User: An exposed tyrosine, flanked by hydrophobic and acidic residues, marks the site this antibody Fv faces on a bacterial spermine/spermidine N-acetyltransferase.

Target: MNSKIRIRICSSGDEAALALIGQATFLEAFAGVLEGQNILTHCANAHSVECYRSWLADSRYQLWLAEISPGHAPIGYMTVAPSPFLLPDSSSRDLELKRIYIFSKFQGRGLGKRLLQEAIAESRARMAERLLLGVYEHNDAAIGFYTRMGFRKVGTRKFNMGGLECDDYVMGLTVFASESIHSENIL

Starting design: VH: EVQLVESGGGLVQPGRSLRLSCTASGFTFSDYHMDWVRQAPGKGLEWVAEIRSEDNAYHTEYAESVKGRFTISRDDSKSIVYLQMNSLRTEDTALYYCTRRAPGDDFDFGFVILEVWGKGTTVTVSS VL: DIQMTQSPSSVSASVGDRVTITCRASQSVSYFLNWYQQKPGKAPKLLIYKASSLDSGVPSRFSGSGSGTDFTLTISSLQPEDFASYFCQQTLRRPRTFGGGTKVEME

How do the two meet?

Advisor: The structures and the effects on binding all come from computation, not measurement. Numbering is sequential along each chain; antibody residues are marked heavy or light, and the rest are the target's.

That tyrosine, Tyr136, lies against heavy Phe109, light Phe32 and light Leu92. Around it are salt bridges, including heavy Arg52 to Asp140, heavy Asp55 to Arg148 and light Arg94 to Glu137. Each step modifies the working design, meaning the best so far.

User: What does heavy Asp55Glu + heavy Asn56Leu do?

Advisor: The pair is predicted to boost binding and enters the working design. Heavy Glu55 keeps the salt bridge to Arg148. Heavy Leu56 gives up a hydrogen bond to the Asp140 backbone and rests against both Asp140 and Ile143. A nonpolar side chain plausibly suits this helix face, though neither replacement is tested alone.

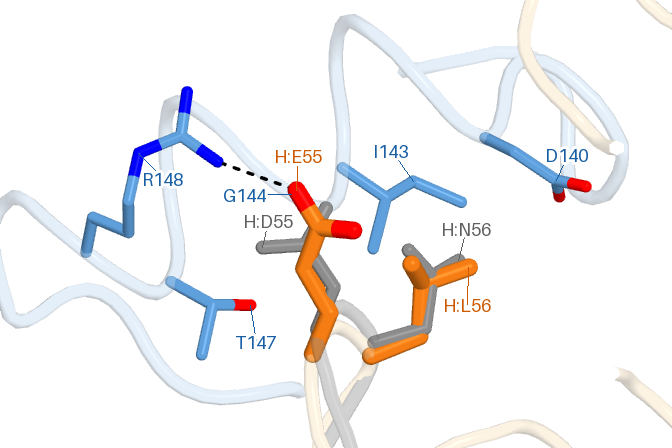
Heavy Asp55Glu + heavy Asn56Leu beside Asp140, Ile143 and Arg148, with old side chains gray, new ones orange and target residues blue. The close-ups each come from a single predicted structure, whose polar contacts are dashed; some don't hold up in repeat predictions, and the text doesn't count them.

User: And heavy Arg52Glu + light Ser30Tyr?

Advisor: This is predicted to diminish binding sharply, so it is dropped. Heavy Arg52 normally pairs with Asp140 and hydrogen-bonds to His138, Tyr169 and the Glu137 backbone, while light Ser30 bonds to the Val33 backbone. The variant has no reliable placement. Glutamate may be repelled by this acidic patch, and tyrosine may crowd its neighbours.

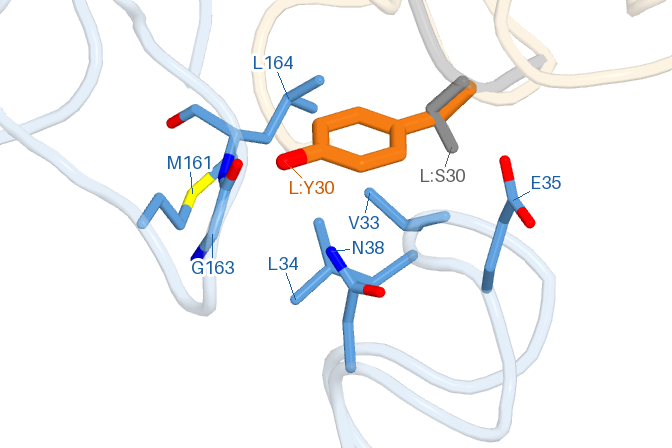
Light Ser30Tyr, overlaid on the earlier pose, near Val33 and Leu164.

User: How about heavy Glu50Pro + light Ser28Gln + light Arg93Tyr?

Advisor: Predicted binding diminishes greatly, and the working design stands. Heavy Glu50 and light Ser28 only graze the target, whereas light Arg93 forms a salt bridge with Asp167. Proline might distort the strand leading to heavy Arg52, but without a trustworthy pose the cause stays open.

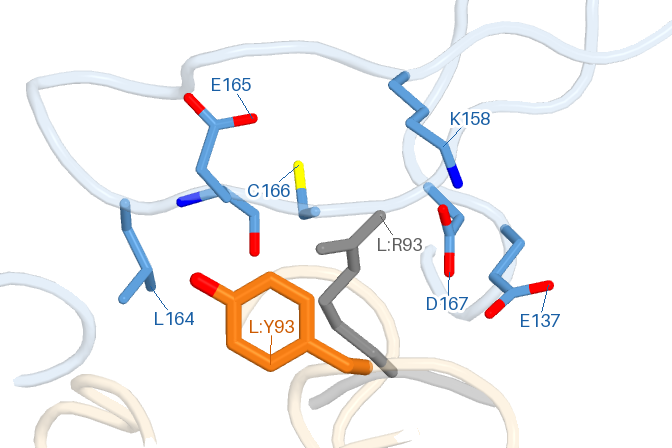
Light Arg93Tyr, overlaid on the earlier pose, near Glu165, Cys166 and Asp167.

User: What comes of heavy Glu50Ser + heavy Leu56Asn + light Arg94Lys?

Advisor: The set is predicted to diminish binding severely and is discarded. The antibody docks differently: heavy residue 56 leaves Asp140 and Ile143 for Glu122, and light residue 94 leaves Glu137 for the target's Ala57. Heavy Ser50 has no lasting contact. Since the starting design accommodates heavy Asn56, the other two replacements are likelier causes.

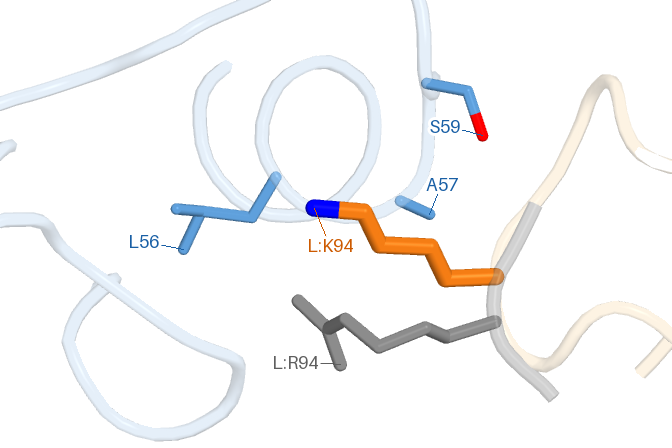
Light Arg94Lys near the target's Leu56, Ala57 and Ser59, with the old binder overlaid on the new pose.

User: What about heavy Phe111Trp + light Leu92Val + light Arg93Tyr?

Advisor: Together they are predicted to diminish binding, so none is kept. Heavy Trp111 reaches beyond Val33 to Tyr136 and His138. However, light Val92 loses leucine's hold on Tyr136 and Leu164, and light Tyr93 touches Glu165 but forfeits the Asp167 salt bridge. Valine may be too short to span the hydrophobic patch.

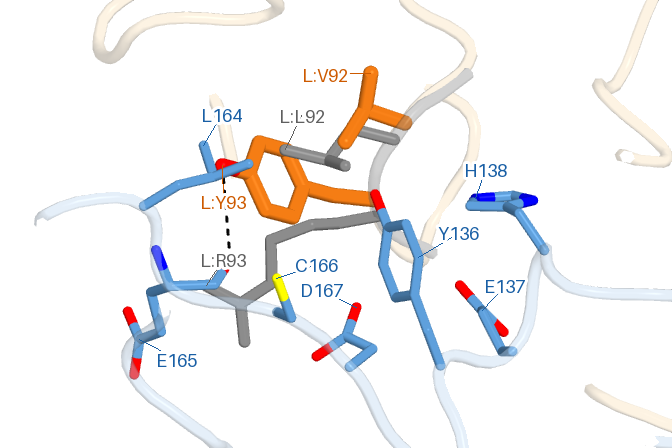
Light Leu92Val + light Arg93Tyr beside Tyr136, Leu164, Glu165 and Asp167.

User: Suppose the step is heavy Leu56Tyr + heavy Phe109Ile + light Val29Trp?

Advisor: Modelled binding is much diminished, and the step is rejected. Heavy Ile109 retains Phe30 and Met161 but lacks the ring's contacts with Val33, Tyr136 and Asn139. Heavy Tyr56 adds Gly144, while light residue 29 still only brushes Leu164. An underfilled hydrophobic pocket is one plausible cause; tryptophan could also strain its own loop.

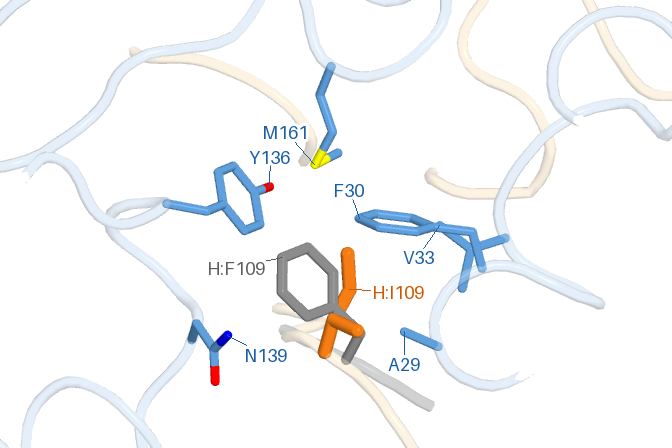
Heavy Phe109Ile among Phe30, Val33, Tyr136 and Met161.

User: How does heavy Gly110Ala + light Phe32Thr + light Arg96Lys fare?

Advisor: Binding is predicted to stay about level, leaving the working design as it is. Light Thr32 loses the packing against Val33, Tyr136 and Leu164. Meanwhile heavy Ala110 gains a backbone hydrogen bond with His138, and light Lys96 trades a His138 hydrogen bond for a Glu137 salt bridge. The gains and losses may cancel.

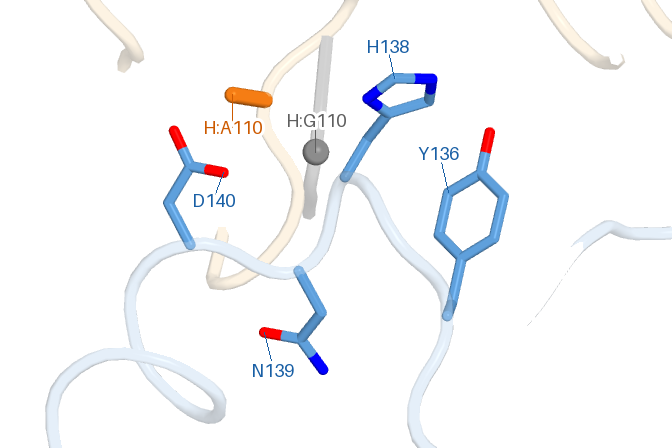
Heavy Gly110Ala beside Tyr136, His138 and Asn139.

User: And heavy Arg101Asn + light Leu92Asp?

Advisor: These are predicted to diminish binding steeply and are set aside. No dependable pose emerges. In the working design, heavy Arg101 hardly reaches His138, but light Leu92 nestles against Tyr136 and Leu164. Burying aspartate's charge there would probably be costly.

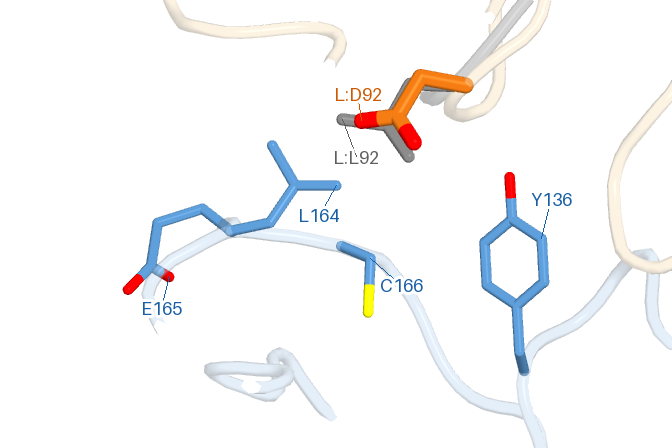
Light Leu92Asp, overlaid on the earlier pose, near Tyr136 and Leu164.

User: What about heavy Arg101Glu + light Leu92Ile at the same positions?

Advisor: Little change in binding is predicted, and the pair is not adopted. Light Ile92 preserves the packing against Tyr136 and Leu164 and adds Cys166, while heavy Glu101 makes no consistent contact. Tolerance of a charge reversal at heavy 101 suggests that light Asp92 is the main trouble in the previous step.

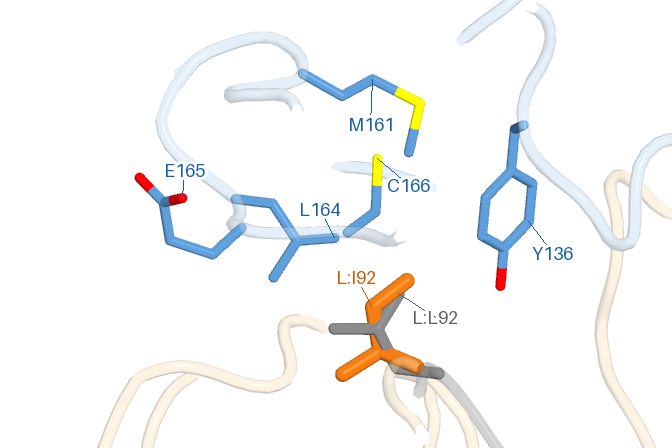
Light Leu92Ile beside Tyr136, Leu164 and Cys166.

User: What happens with heavy His33Tyr + light Arg93Leu + light Arg94Gly?

Advisor: Computed binding diminishes drastically, so nothing carries over. The replacements remove heavy His33, which hydrogen-bonds to Asp140, and the light arginines that pair with Asp167 and Glu137. The variant cannot be placed with confidence, but stripping partners from several acidic residues at once is a reasonable explanation.

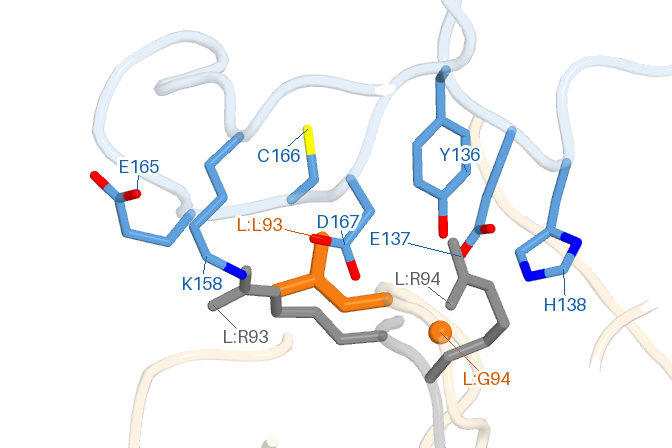
Light Arg93Leu + light Arg94Gly, overlaid on the earlier pose, near Glu137, Glu165 and Asp167.

User: And with heavy Ala57Leu + heavy Asp108Asn + light Arg96Leu?

Advisor: This combination is predicted to boost binding, and all three join the working design. Heavy Leu57 lies against Thr147 and Arg152, where alanine only skims Thr147. Heavy Asn108, unlike the aspartate, touches Ala29 and hydrogen-bonds through its backbone to Asn139. Light Leu96 gives up the hydrogen bond to His138. Wider packing at the rim may explain the gain, though no single replacement can claim it.

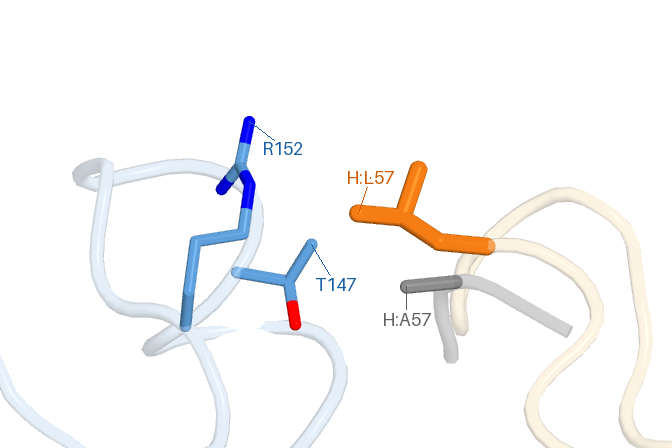
Heavy Ala57Leu beside Thr147 and Arg152.

User: What does heavy Phe107Met + heavy Asn108Ser do?

Advisor: Predicted binding is essentially unchanged, as is the working design. Heavy Met107 loses phenylalanine's faint contacts around Asn139, and heavy Ser108 lets go of Ala29 and only brushes Asn139. The contacts of heavy Asn108 therefore seem dispensable.

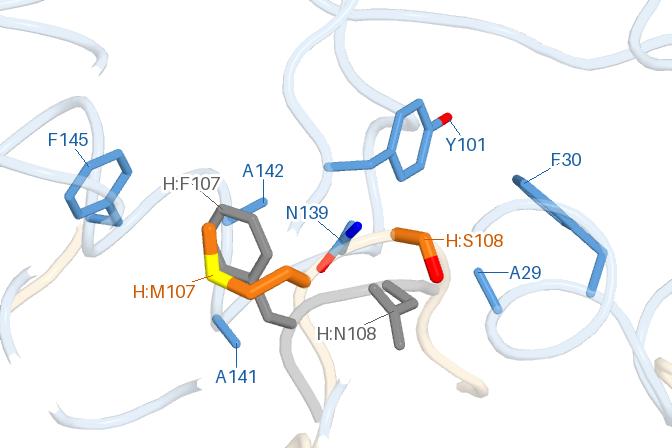
Heavy Phe107Met + heavy Asn108Ser near Ala29, Asn139 and Ala141.

User: How about heavy Arg52Asn + light Leu92Lys?

Advisor: That is predicted to diminish binding strongly and is not kept. The antibody adopts another pose. Heavy Asn52 loses arginine's links to Glu137, Asp140 and Tyr169, and light Lys92 leaves Tyr136 and Leu164 for His138. Either removing a charge from the acidic patch or adding one to the hydrophobic patch could be responsible.

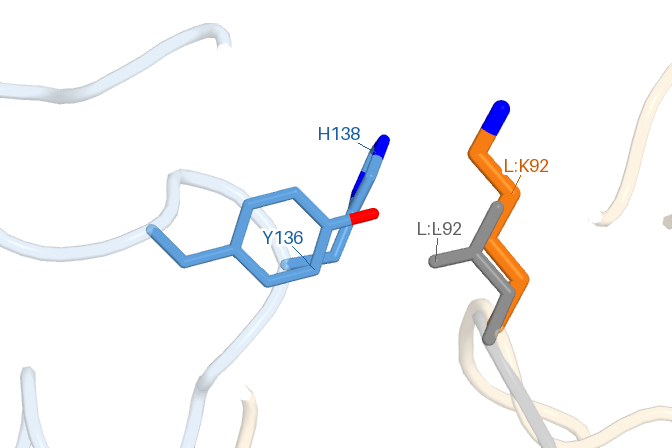
Light Leu92Lys near Tyr136 and His138, with the old binder overlaid on the new pose.

User: And heavy Arg52Lys + heavy Asp105Thr + light Arg93Ser?

Advisor: Binding is expected to hold roughly steady, so the working design remains. Heavy Lys52 keeps the Asp140 salt bridge and the bond to the Glu137 backbone, though not the one to Tyr169, suggesting that a long, positive side chain is what matters. Heavy residue 105 has no stable contact either way. Light Ser93 loses the Asp167 salt bridge, which thus appears optional here.

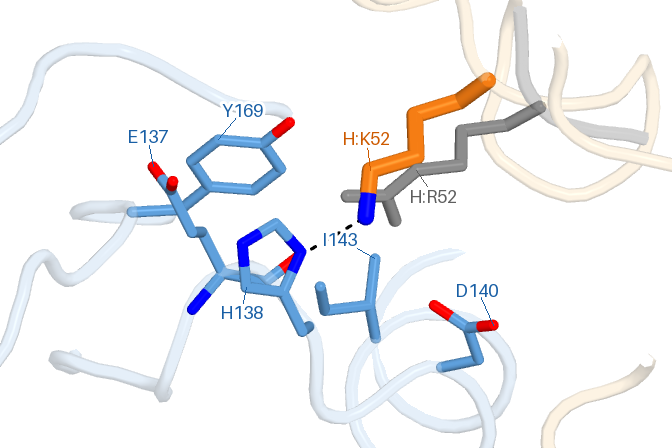
Heavy Arg52Lys beside Glu137, Asp140 and Tyr169.

User: What comes of heavy Leu56Phe + heavy Asp106Glu + heavy Phe109Ile?

Advisor: The trio is predicted to diminish binding and is left out. Heavy Phe56 adds Gly144, heavy Glu106 loses a glancing touch on Asn139, and heavy Ile109 again misses Val33. Isoleucine may fill the pocket poorly, but both steps containing it also put an aromatic ring at heavy 56, so the effects cannot be separated.

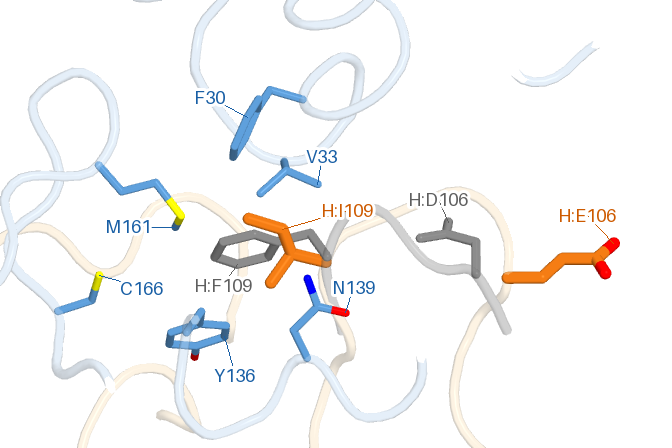
Heavy Asp106Glu + heavy Phe109Ile near Phe30, Val33, Tyr136 and Asn139.

User: What about heavy Leu56Lys + light Phe32Trp + light Leu96Thr?

Advisor: Greatly diminished binding is predicted, and these are dropped. Heavy Lys56 loses Ile143, light Trp32 holds Val33 but leaves Tyr136, and light Thr96 no longer grazes His138. The pose shifts, and heavy Arg52 loses its bond to the Glu137 backbone. Disturbed packing at Ile143 and Tyr136 may both contribute.

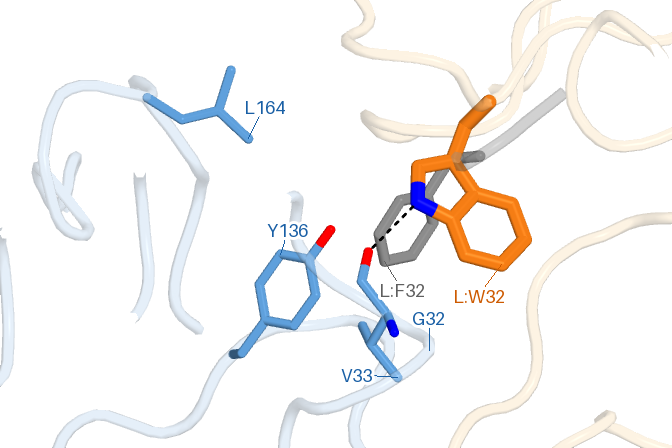
Light Phe32Trp beside Val33, Tyr136 and Leu164.

User: Which design comes out best, and what does this target want?

Advisor: The best predicted binder carries heavy Asp55Glu + heavy Asn56Leu + heavy Ala57Leu + heavy Asp108Asn + light Arg96Leu, and its interface is modelled with confidence.

Final design: VH: EVQLVESGGGLVQPGRSLRLSCTASGFTFSDYHMDWVRQAPGKGLEWVAEIRSEELLYHTEYAESVKGRFTISRDDSKSIVYLQMNSLRTEDTALYYCTRRAPGDDFNFGFVILEVWGKGTTVTVSS VL: DIQMTQSPSSVSASVGDRVTITCRASQSVSYFLNWYQQKPGKAPKLLIYKASSLDSGVPSRFSGSGSGTDFTLTISSLQPEDFASYFCQQTLRRPLTFGGGTKVEME

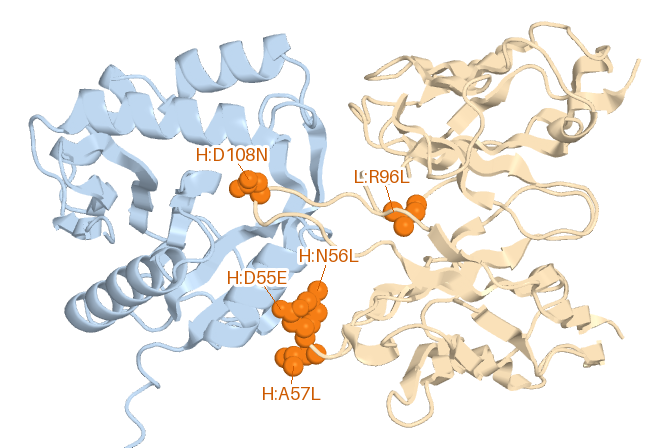
The whole final complex, with the target pale blue, the binder pale orange and side chains that differ from the start as orange spheres.

Because replacements come in groups, the preferences at each position are inferences. The predictions favor hydrophobic cover around Tyr136: leucine or isoleucine at light 92, reaching Leu164, and phenylalanine at heavy 109, reaching Phe30, Val33 and Met161. Along the helix, they favor leucines at heavy 56 and 57 against Ile143 and Thr147, with an acidic heavy 55 facing Arg148.

The acidic patch at Glu137 and Asp140 appears best served by arginine or lysine at heavy 52, with heavy His33 and light Arg94 retained. Heavy 101, 105, 107 and 108 look more permissive, and light 93 can accept serine.

The predictions argue against charged or shorter side chains at light 92, losing the positive charge at heavy 52, and removing several partners of the target's acids together. Less certainly, they favor leaving heavy Glu50 and heavy Phe109 alone and keeping lysine and aromatic rings out of heavy 56.